# Reading a Mostly Oily Groove: Worked Problems in Binder Design

One histidine stands out at this site: an aromatic side chain that can also hydrogen-bond, set beside an acidic neighbour on a surface made largely of greasy side chains. It belongs to a MarR family transcriptional repressor from Microbacteriaceae, and the protein meant to cover it is a 63-residue minibinder.

Target sequence: MLRFIHAVAQEGAAELREFGLTPAQYQLLVQVGRRPGVAQWQLVEAFGVTKGNVSQLVKRLEQAGLVERARVKASDELSLTDSGRALLERVMPAHDEFMDRQFAALDRGELDTLMRLIMRLARP

Starting binder sequence: MSFEGEEEIKGLSDEEVIALVLLSYSLVQFGEISPKEGKRVLKKIAKNVDNPEVKKFVESFIN

Backbone model:
């Protein structure tokens, strides 16, 4: 059981690497895509890491042409480029297939029940 | 004091707990929840699991 679960974690990271992404980079892209115009300080809160760590992730994604920055008042606001959106559209089917493979023993209702539980547990 | 959803963990089988941990890890990895949110979920799961082998498994994902 534990060996199977560690293999699942490694498989997920390997799939992201095939798209040229670390898990942290992918997580940042998704957050920016869900919240166009999100301020960088809001990402610091969502990630629970240092401002410097988020800044380096944003810089790397900006250099890769996946995220763009705009200064609005005293805040840097982030959004996906066309390339960033296109990349997410390519990765999402792999994510759905990965989830389906890992939880094939659960029907859709059971999976939805577990996902709703996770979302409730995720609240502070 | 019980947080929303924690009592439901106590009703889960060991296999359901493992599935919950794996699903939460996948959601973090693919960006559906934040790393901070994922850590919070795992801590709540670990707190409400009685089987020591399963608890140790959950805790291995927190640190």
């Amino acid at each position: 059981m534990l060996r199977f679960i560690h293999a699942v974690a490694q498989e997920g990271a390997a799939e992201l690497r095939e798209f040229g992404l670390t898990p942290a980079q992918y997580q940042l892209l998704v957050q920016v895509g869900r919240r166009p115009g999100v301020a960088q300080w809001q990402l610091v809160e969502a990630f629970g890491v240092t401002k410097g760590n988020v800044s380096q992730l944003v810089k790397r994604l900006e250099q890769a042409g996946l995220v763009e920055r705009a200064r609005v008042k005293a805040s840097d606001e982030l959004s996906l480029t066309d390339s960033g959106r296109a990349l997410l559209e390519r990765v999402m089917p792999a994510h759905d297939e990965f989830m389906d493979r890992q939880f094939a023993a659960l029907d859709r209702g059971e999976l939805d029940t577990l996902m709703r539980l996770i979302m409730r547990l995720a609240r502070p | 004091m019980s947080f929303e959803g924690e009592e439901e963990i106590k009703g889960l089988s060991d296999e359901e707990v493992i599935a919950l941990v794996l699903l939460s890890y996948s959601l973090v990895q693919f960006g559906e929840i934040s790393p901070k949110e994922g850590k919070r979920v795992l801590k709540k799961i670990a707190k409400n699991v009685d089987n020591p082998e399963v608890k140790k498994f959950v805790e291995s994902f927190i640190n």

That histidine is the target's H95, next to D96. Around them lie F103, L114, L117, I118 and L121, with the basic R34, R120 and R123 toward the edges. The starting binder lays helix 2 along the greasy stretch, while helices 1 and 3 reach the basic residues.

The structures are modelled, and every effect on binding reported here comes from a computed interface score, not from an experiment. Each candidate is compared with the reference, the best design so far.

## 1. F30->S

Binder F30, near the end of helix 2, packs against the target's G12, L16, Y26, H95 and F98, and its backbone hydrogen-bonds to Y26. The swap puts a small polar serine there. How does the candidate bind compared with the reference?

Prediction: it binds more tightly than the reference, and becomes the new one. S30 has only light contact with V30, R34, M92 and D96. The lost packing doesn't explain a gain; perhaps a small polar group simply suits these partly charged neighbours better than a bulky ring.

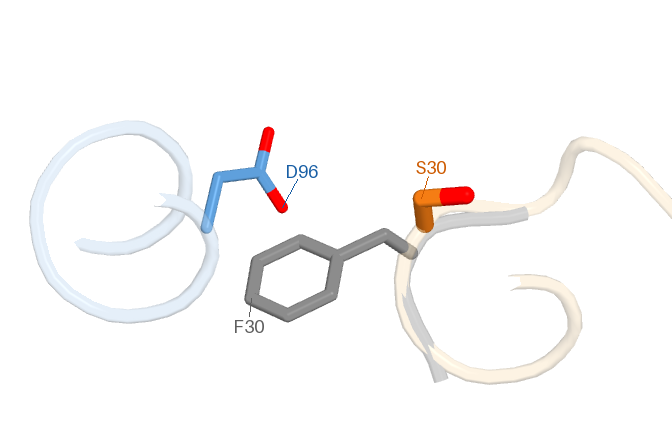
F30->S near the target's D96, with the old side chain in gray, the new one in orange and the target in blue. The close-ups each come from a single predicted structure, whose polar contacts are dashed; only those that persist from model to model count as bonds in the text.

## 2. A19->L with K44->R

On helix 2, A19 lightly touches the target's F103, L106 and L114. On helix 3, K44's side chain hydrogen-bonds to the backbone of L121 and R123 and packs on L121. Is the pair positive, negative or null for affinity?

Prediction: null, most likely, so the reference stays. L19 now packs on L106, and R44 repeats the lysine's contacts. The arginine keeps both the charge and the hydrogen bonds, which probably explains why little changes there.

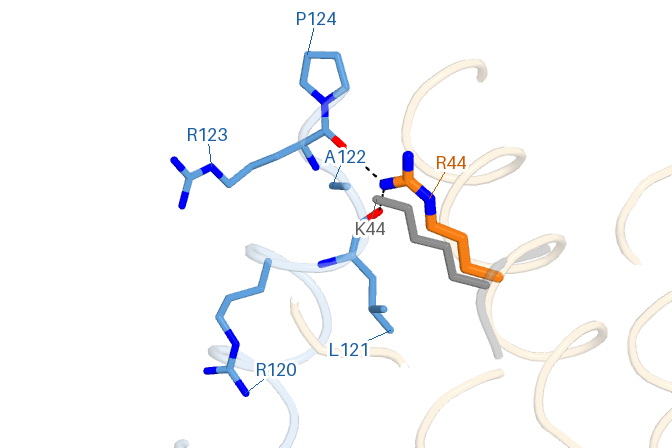
K44->R beside the target's R120, L121, A122, R123 and P124.

## 3. L20->A with K36->E and R40->E

L20, in helix 2, packs on the target's L114, L117 and I118. In helix 3, K36 packs on G48 and pairs backbone to backbone with A46, while R40 hydrogen-bonds to the backbone of A122 and packs on A122, R123 and P124. Is this triple swap affinity-enhancing, affinity-reducing or neutral?

Prediction: strongly affinity-reducing; the reference stays. A20 only grazes L114 and I118, E36 keeps just its backbone pairing, and E40 has no steady contact. Lost greasy bulk and reversed charge are both plausible causes, but the three swaps can't be separated.

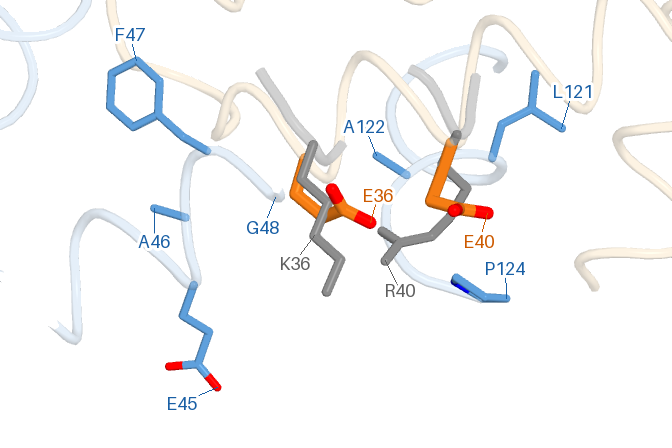
K36->E and R40->E beside the target's E45, A46, F47, G48, L121, A122 and P124.

## 4. Q29->M with K44->R

Q29, late in helix 2, hydrogen-bonds to the target's Q27 and H95. K44 is as described in problem 2. How does the pair bind compared with the reference?

Prediction: more tightly than the reference, which it replaces. M29 packs on P23, Y26, Q27 and H95, and R44 keeps the old contacts. Methionine's long, greasy side chain likely suits this partly aromatic pocket. K44->R changed little alongside A19->L, which hints that M29 matters more, without proving it.

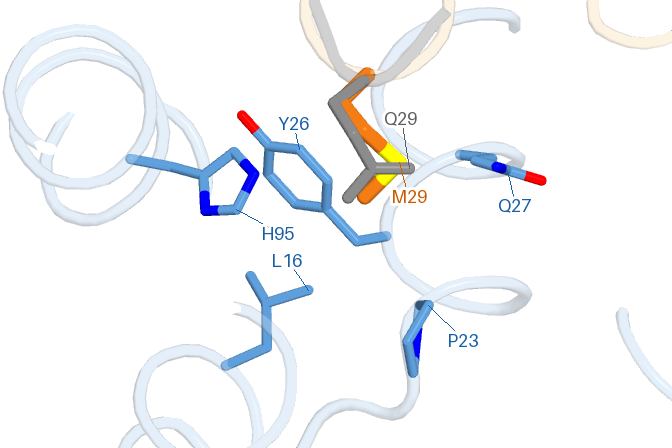
Q29->M among the target's L16, P23, Y26, Q27 and H95.

## 5. P35->V

P35 opens helix 3 and packs on the target's F47. Valine is similar in size and also greasy. Is this lone swap positive, negative or null?

Prediction: negative, most likely, and by a wide margin; the reference stays. V35 still packs on F47 and adds Q31, so its contacts don't explain the drop. Proline's stiffer backbone may help hold the start of the helix in place.

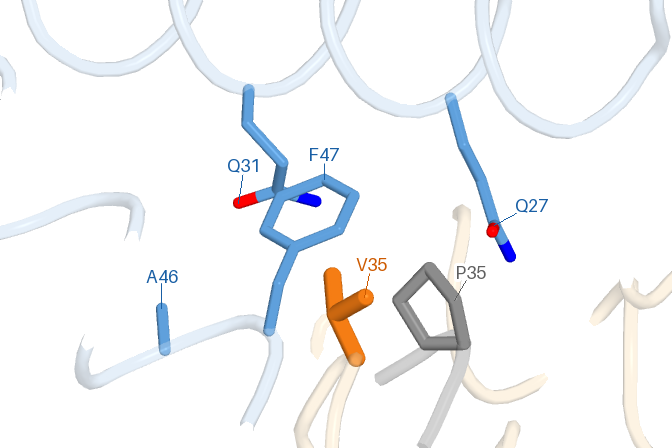
P35->V beside the target's Q27, Q31, A46 and F47.

## 6. M1->S with K39->R

M1, at the binder's loose start, has no steady contact with the target. K39, in helix 3, lightly touches F47, G48 and V49. Is the pair affinity-enhancing, affinity-reducing or neutral?

Prediction: affinity-enhancing, and it becomes the reference. S1 merely grazes R120, whereas R39's side chain hydrogen-bonds to the backbone of F47 and G48. Those new bonds are the likelier source of the gain, though the swaps were made together.

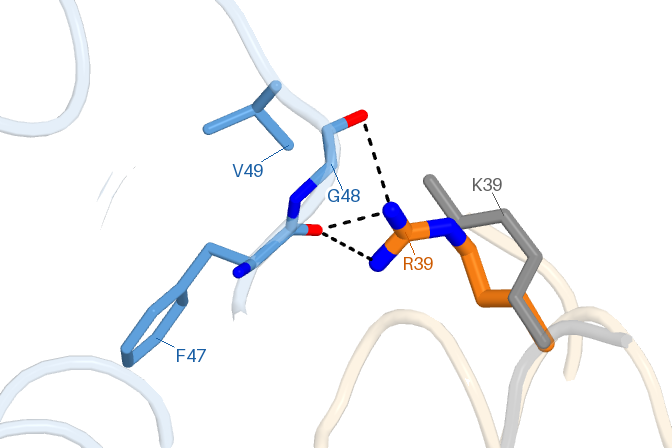
K39->R beside the target's F47, G48 and V49.

## 7. E15->L with S26->L

Both residues are in helix 2. E15 packs on the target's M1, and S26 on M99 and F103. Leucine adds greasy bulk at each. How does the candidate bind?

Prediction: more weakly than the reference, which stays. Both leucines touch the same target residues as before, while S24 elsewhere loses its packing on I118. The contacts offer no clear reason; extra bulk at 26 may crowd a close fit.

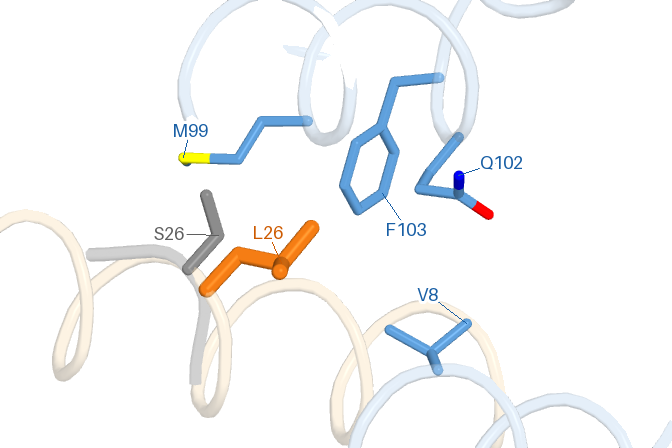
S26->L beside the target's V8, M99, Q102 and F103.

## 8. L20->R with L27->Y and E32->Y

L20 packs on the target's L114, L117 and I118, and L27, also in helix 2, on M115 and I118. E32, in the following loop, lies loosely by R34. How would you rate the three together?

Prediction: negative, most likely, and severely so; the reference stays. R20 keeps L114 and L117 but loses I118, while Y27 and Y32 touch what their predecessors did. A charge among greasy side chains is a likely cost, though the trio shares the blame.

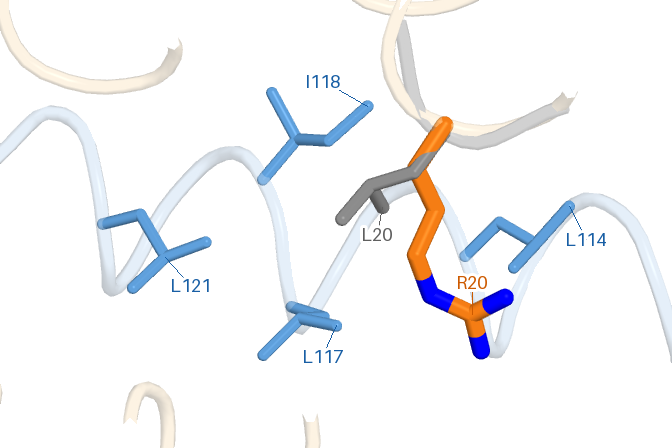
L20->R among the target's L114, L117, I118 and L121.

## 9. I9->V

I9, in helix 1, packs on the target's L121. Valine is slightly smaller and just as greasy. Enhancing, reducing or neutral?

Prediction: neutral, so the reference stays. V9 still packs on L121, and the small loss of bulk appears to be tolerated.

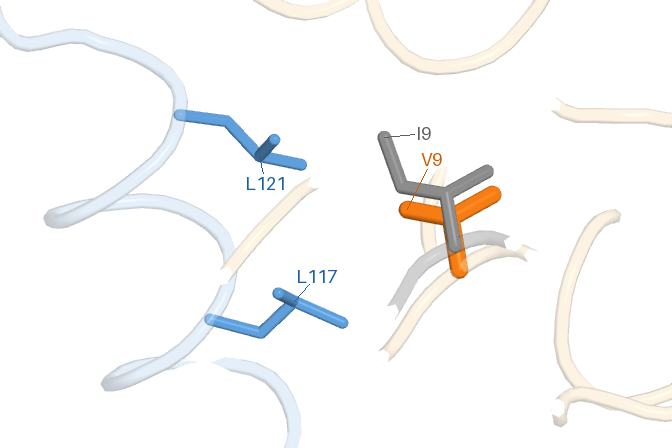
I9->V beside the target's L117 and L121.

## 10. S2->T with R44->M and F57->V

S2, starting helix 1, lightly touches the target's R120, L121, R123 and P124. R44 hydrogen-bonds to the backbone of L121 and R123 and packs on L121. F57, in helix 4, packs on L2 and I5. How does the triple swap bind?

Prediction: more tightly than the reference, which it replaces. T2 grazes only P124, M44 keeps its packing on L121 without the hydrogen bonds, and V57 still packs on L2 and I5. Nearby, E37 gains a salt bridge with R123. Removing a positive charge close to R123 may help, but no single swap can be credited.

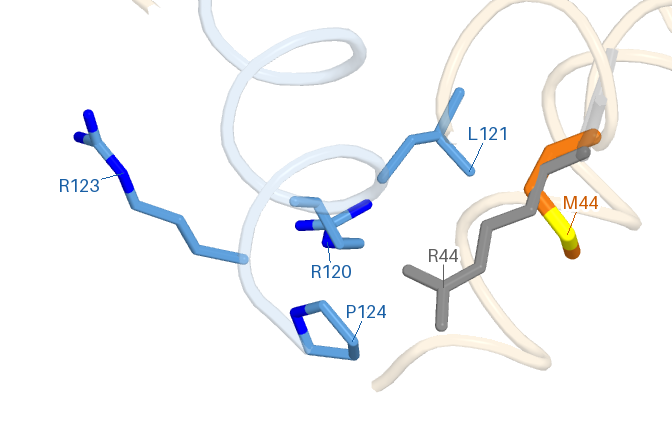
R44->M beside the target's R120, L121, R123 and P124.

## 11. T2->V

T2 now lightly touches the target's P124. Valine has a similar shape but no hydroxyl. Positive, negative or null?

Prediction: null, most likely; the reference stays. V2 packs more firmly on P124, yet this contact at the edge seems to add little.

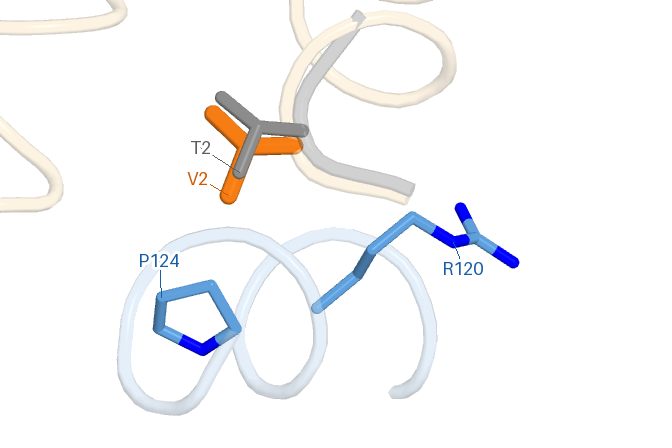
T2->V beside the target's R120 and P124.

## 12. E8->L with S26->P and G31->A

E8, in helix 1, packs on the target's L117 and forms a salt bridge with R120. S26 packs on M99 and F103. G31, in the loop after helix 2, hydrogen-bonds to R34 through its backbone. How would you classify the trio?

Prediction: strongly affinity-reducing; the reference stays. L8 keeps L117 but not the salt bridge, P26 keeps its packing, and A31 loses its hydrogen bond. Losing the charge pairing with R120 probably hurts, though E4 picks up a salt bridge there and the shares are unknown.

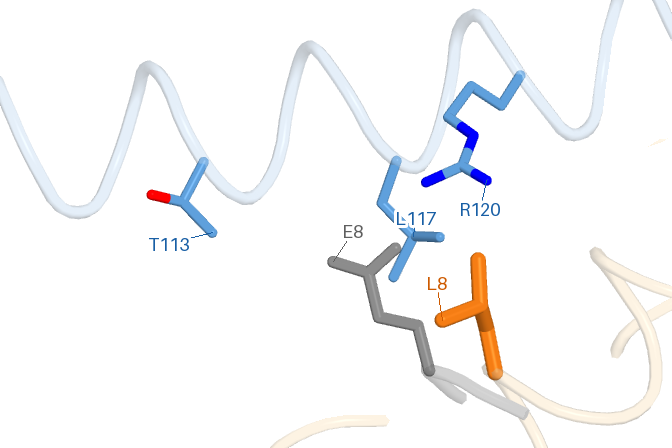
E8->L beside the target's T113, L117 and R120.

## 13. I33->E with E37->S

I33, in the loop before helix 3, packs on the target's M119. E37, in helix 3, packs on A122 and R123 and forms a salt bridge with R123. How does the pair bind?

Prediction: far more weakly than the reference, which stays. E33 only brushes Q31, M119 and A122, and S37 only A122. One swap puts a charge where a greasy side chain packed; the other removes a charge that was paired. Either could account for the loss.

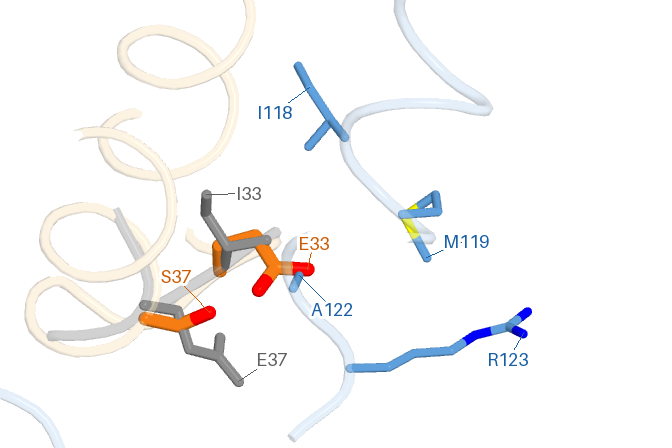
I33->E and E37->S beside the target's I118, M119, A122 and R123.

## 14. S26->I with R39->K

S26 packs on the target's M99 and F103, and R39 hydrogen-bonds to the backbone of F47 and G48. Positive, negative or null?

Prediction: negative, most likely; the reference stays. I26 packs on the same two residues, but K39 only grazes F47, G48 and V49. The lost hydrogen bonds are a reasonable suspect, with bulk at 26 another.

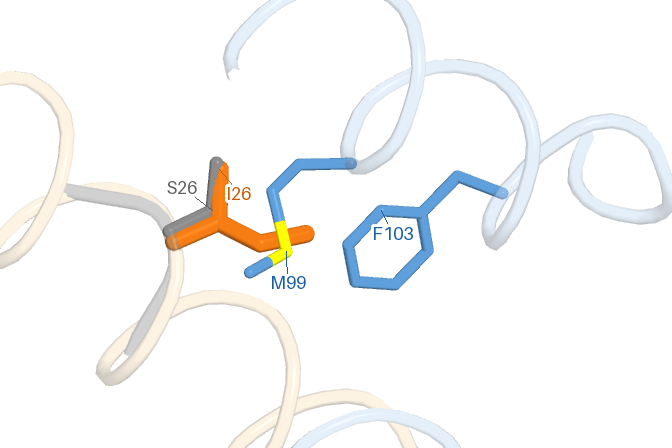
S26->I beside the target's M99 and F103.

## 15. L27->Q with I33->L and V41->R

L27 packs on the target's M115 and I118, I33 on M119, and V41, in helix 3, on I118, L121 and A122. Enhancing, reducing or neutral?

Prediction: strongly affinity-reducing; the reference stays. Q27, L33 and R41 are all left with slight contacts. Two swaps bring polarity or charge to a greasy surface, the likeliest reason, though their separate effects are unresolved.

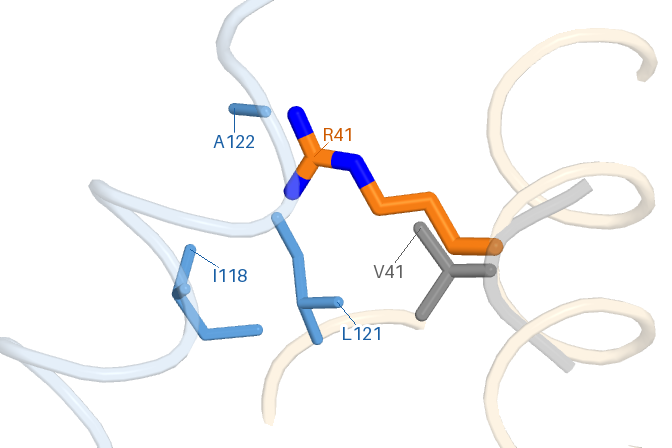
V41->R beside the target's I118, L121 and A122.

## 16. E4->Q with I33->M

E4, in helix 1, lightly touches the target's R120, and I33 packs on M119. How does the pair bind?

Prediction: more weakly than the reference, which stays. Q4 still grazes R120 but without a charge, while M33 packs on I118 instead of M119. Either change might contribute.

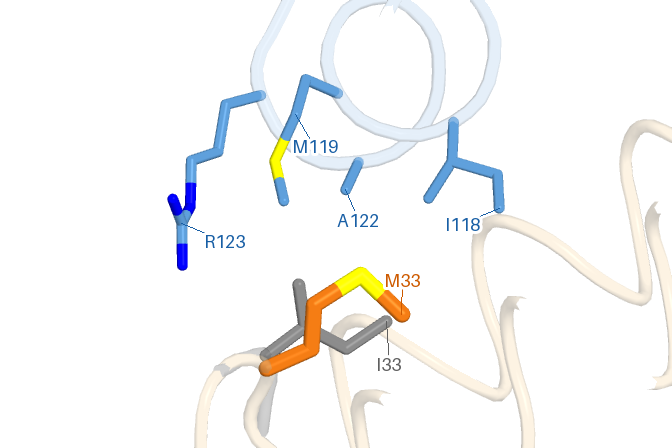
I33->M beside the target's I118, M119, A122 and R123.

## What this target wants

The best design overall is candidate 10, predicted to bind far better than the starting binder.

Final binder sequence: STFEGEEEIKGLSDEEVIALVLLSYSLVMSGEISPKEGRRVLKMIAKNVDNPEVKKVVESFIN

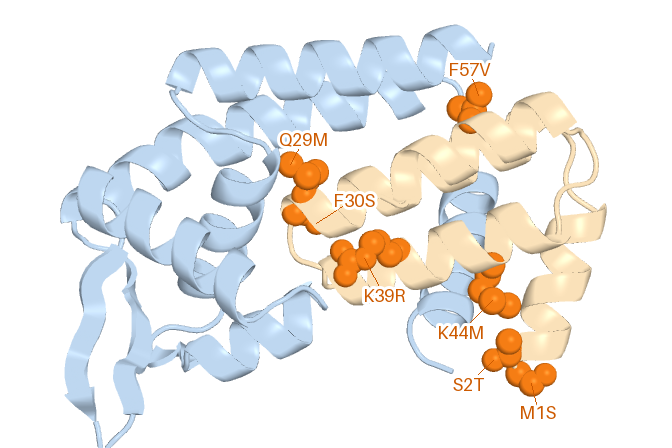
The whole final complex, with the target in pale blue, the binder in pale orange and the side chains that differ from the start as orange spheres.

The predictions favor a greasy core on the binder: L20, L27 and V41 against the target's L114, L117, M115, I118, L121 and A122. Every candidate that trims these or makes them polar falls far behind, always in company with other swaps. I33 also looks worth keeping, since glutamate, leucine and methionine all appear in losing groups.

Bulk isn't always welcome. At 30, serine alone beats phenylalanine. At 26, leucine, proline and isoleucine each feature in a weaker candidate, so serine is the safer choice. Methionine at 29 looks well suited to the pocket around H95.

Charge belongs at the edges, matched to its partner: E8 toward R120 and E37 toward R123. R39 and R40 reach target backbone, and arginine at 39 is in a winning pair when gained and a losing one when lost. P35 has the clearest case for being left alone, as even valine costs a great deal.

Some positions are forgiving: valine works as well as isoleucine at 9 and as threonine at 2. At 44, both arginine and methionine appear in improved designs, so packing on L121 may matter more than the hydrogen bonds. Avoid charges facing I118 and its greasy neighbours, and treat lessons from grouped swaps as leads to test one at a time.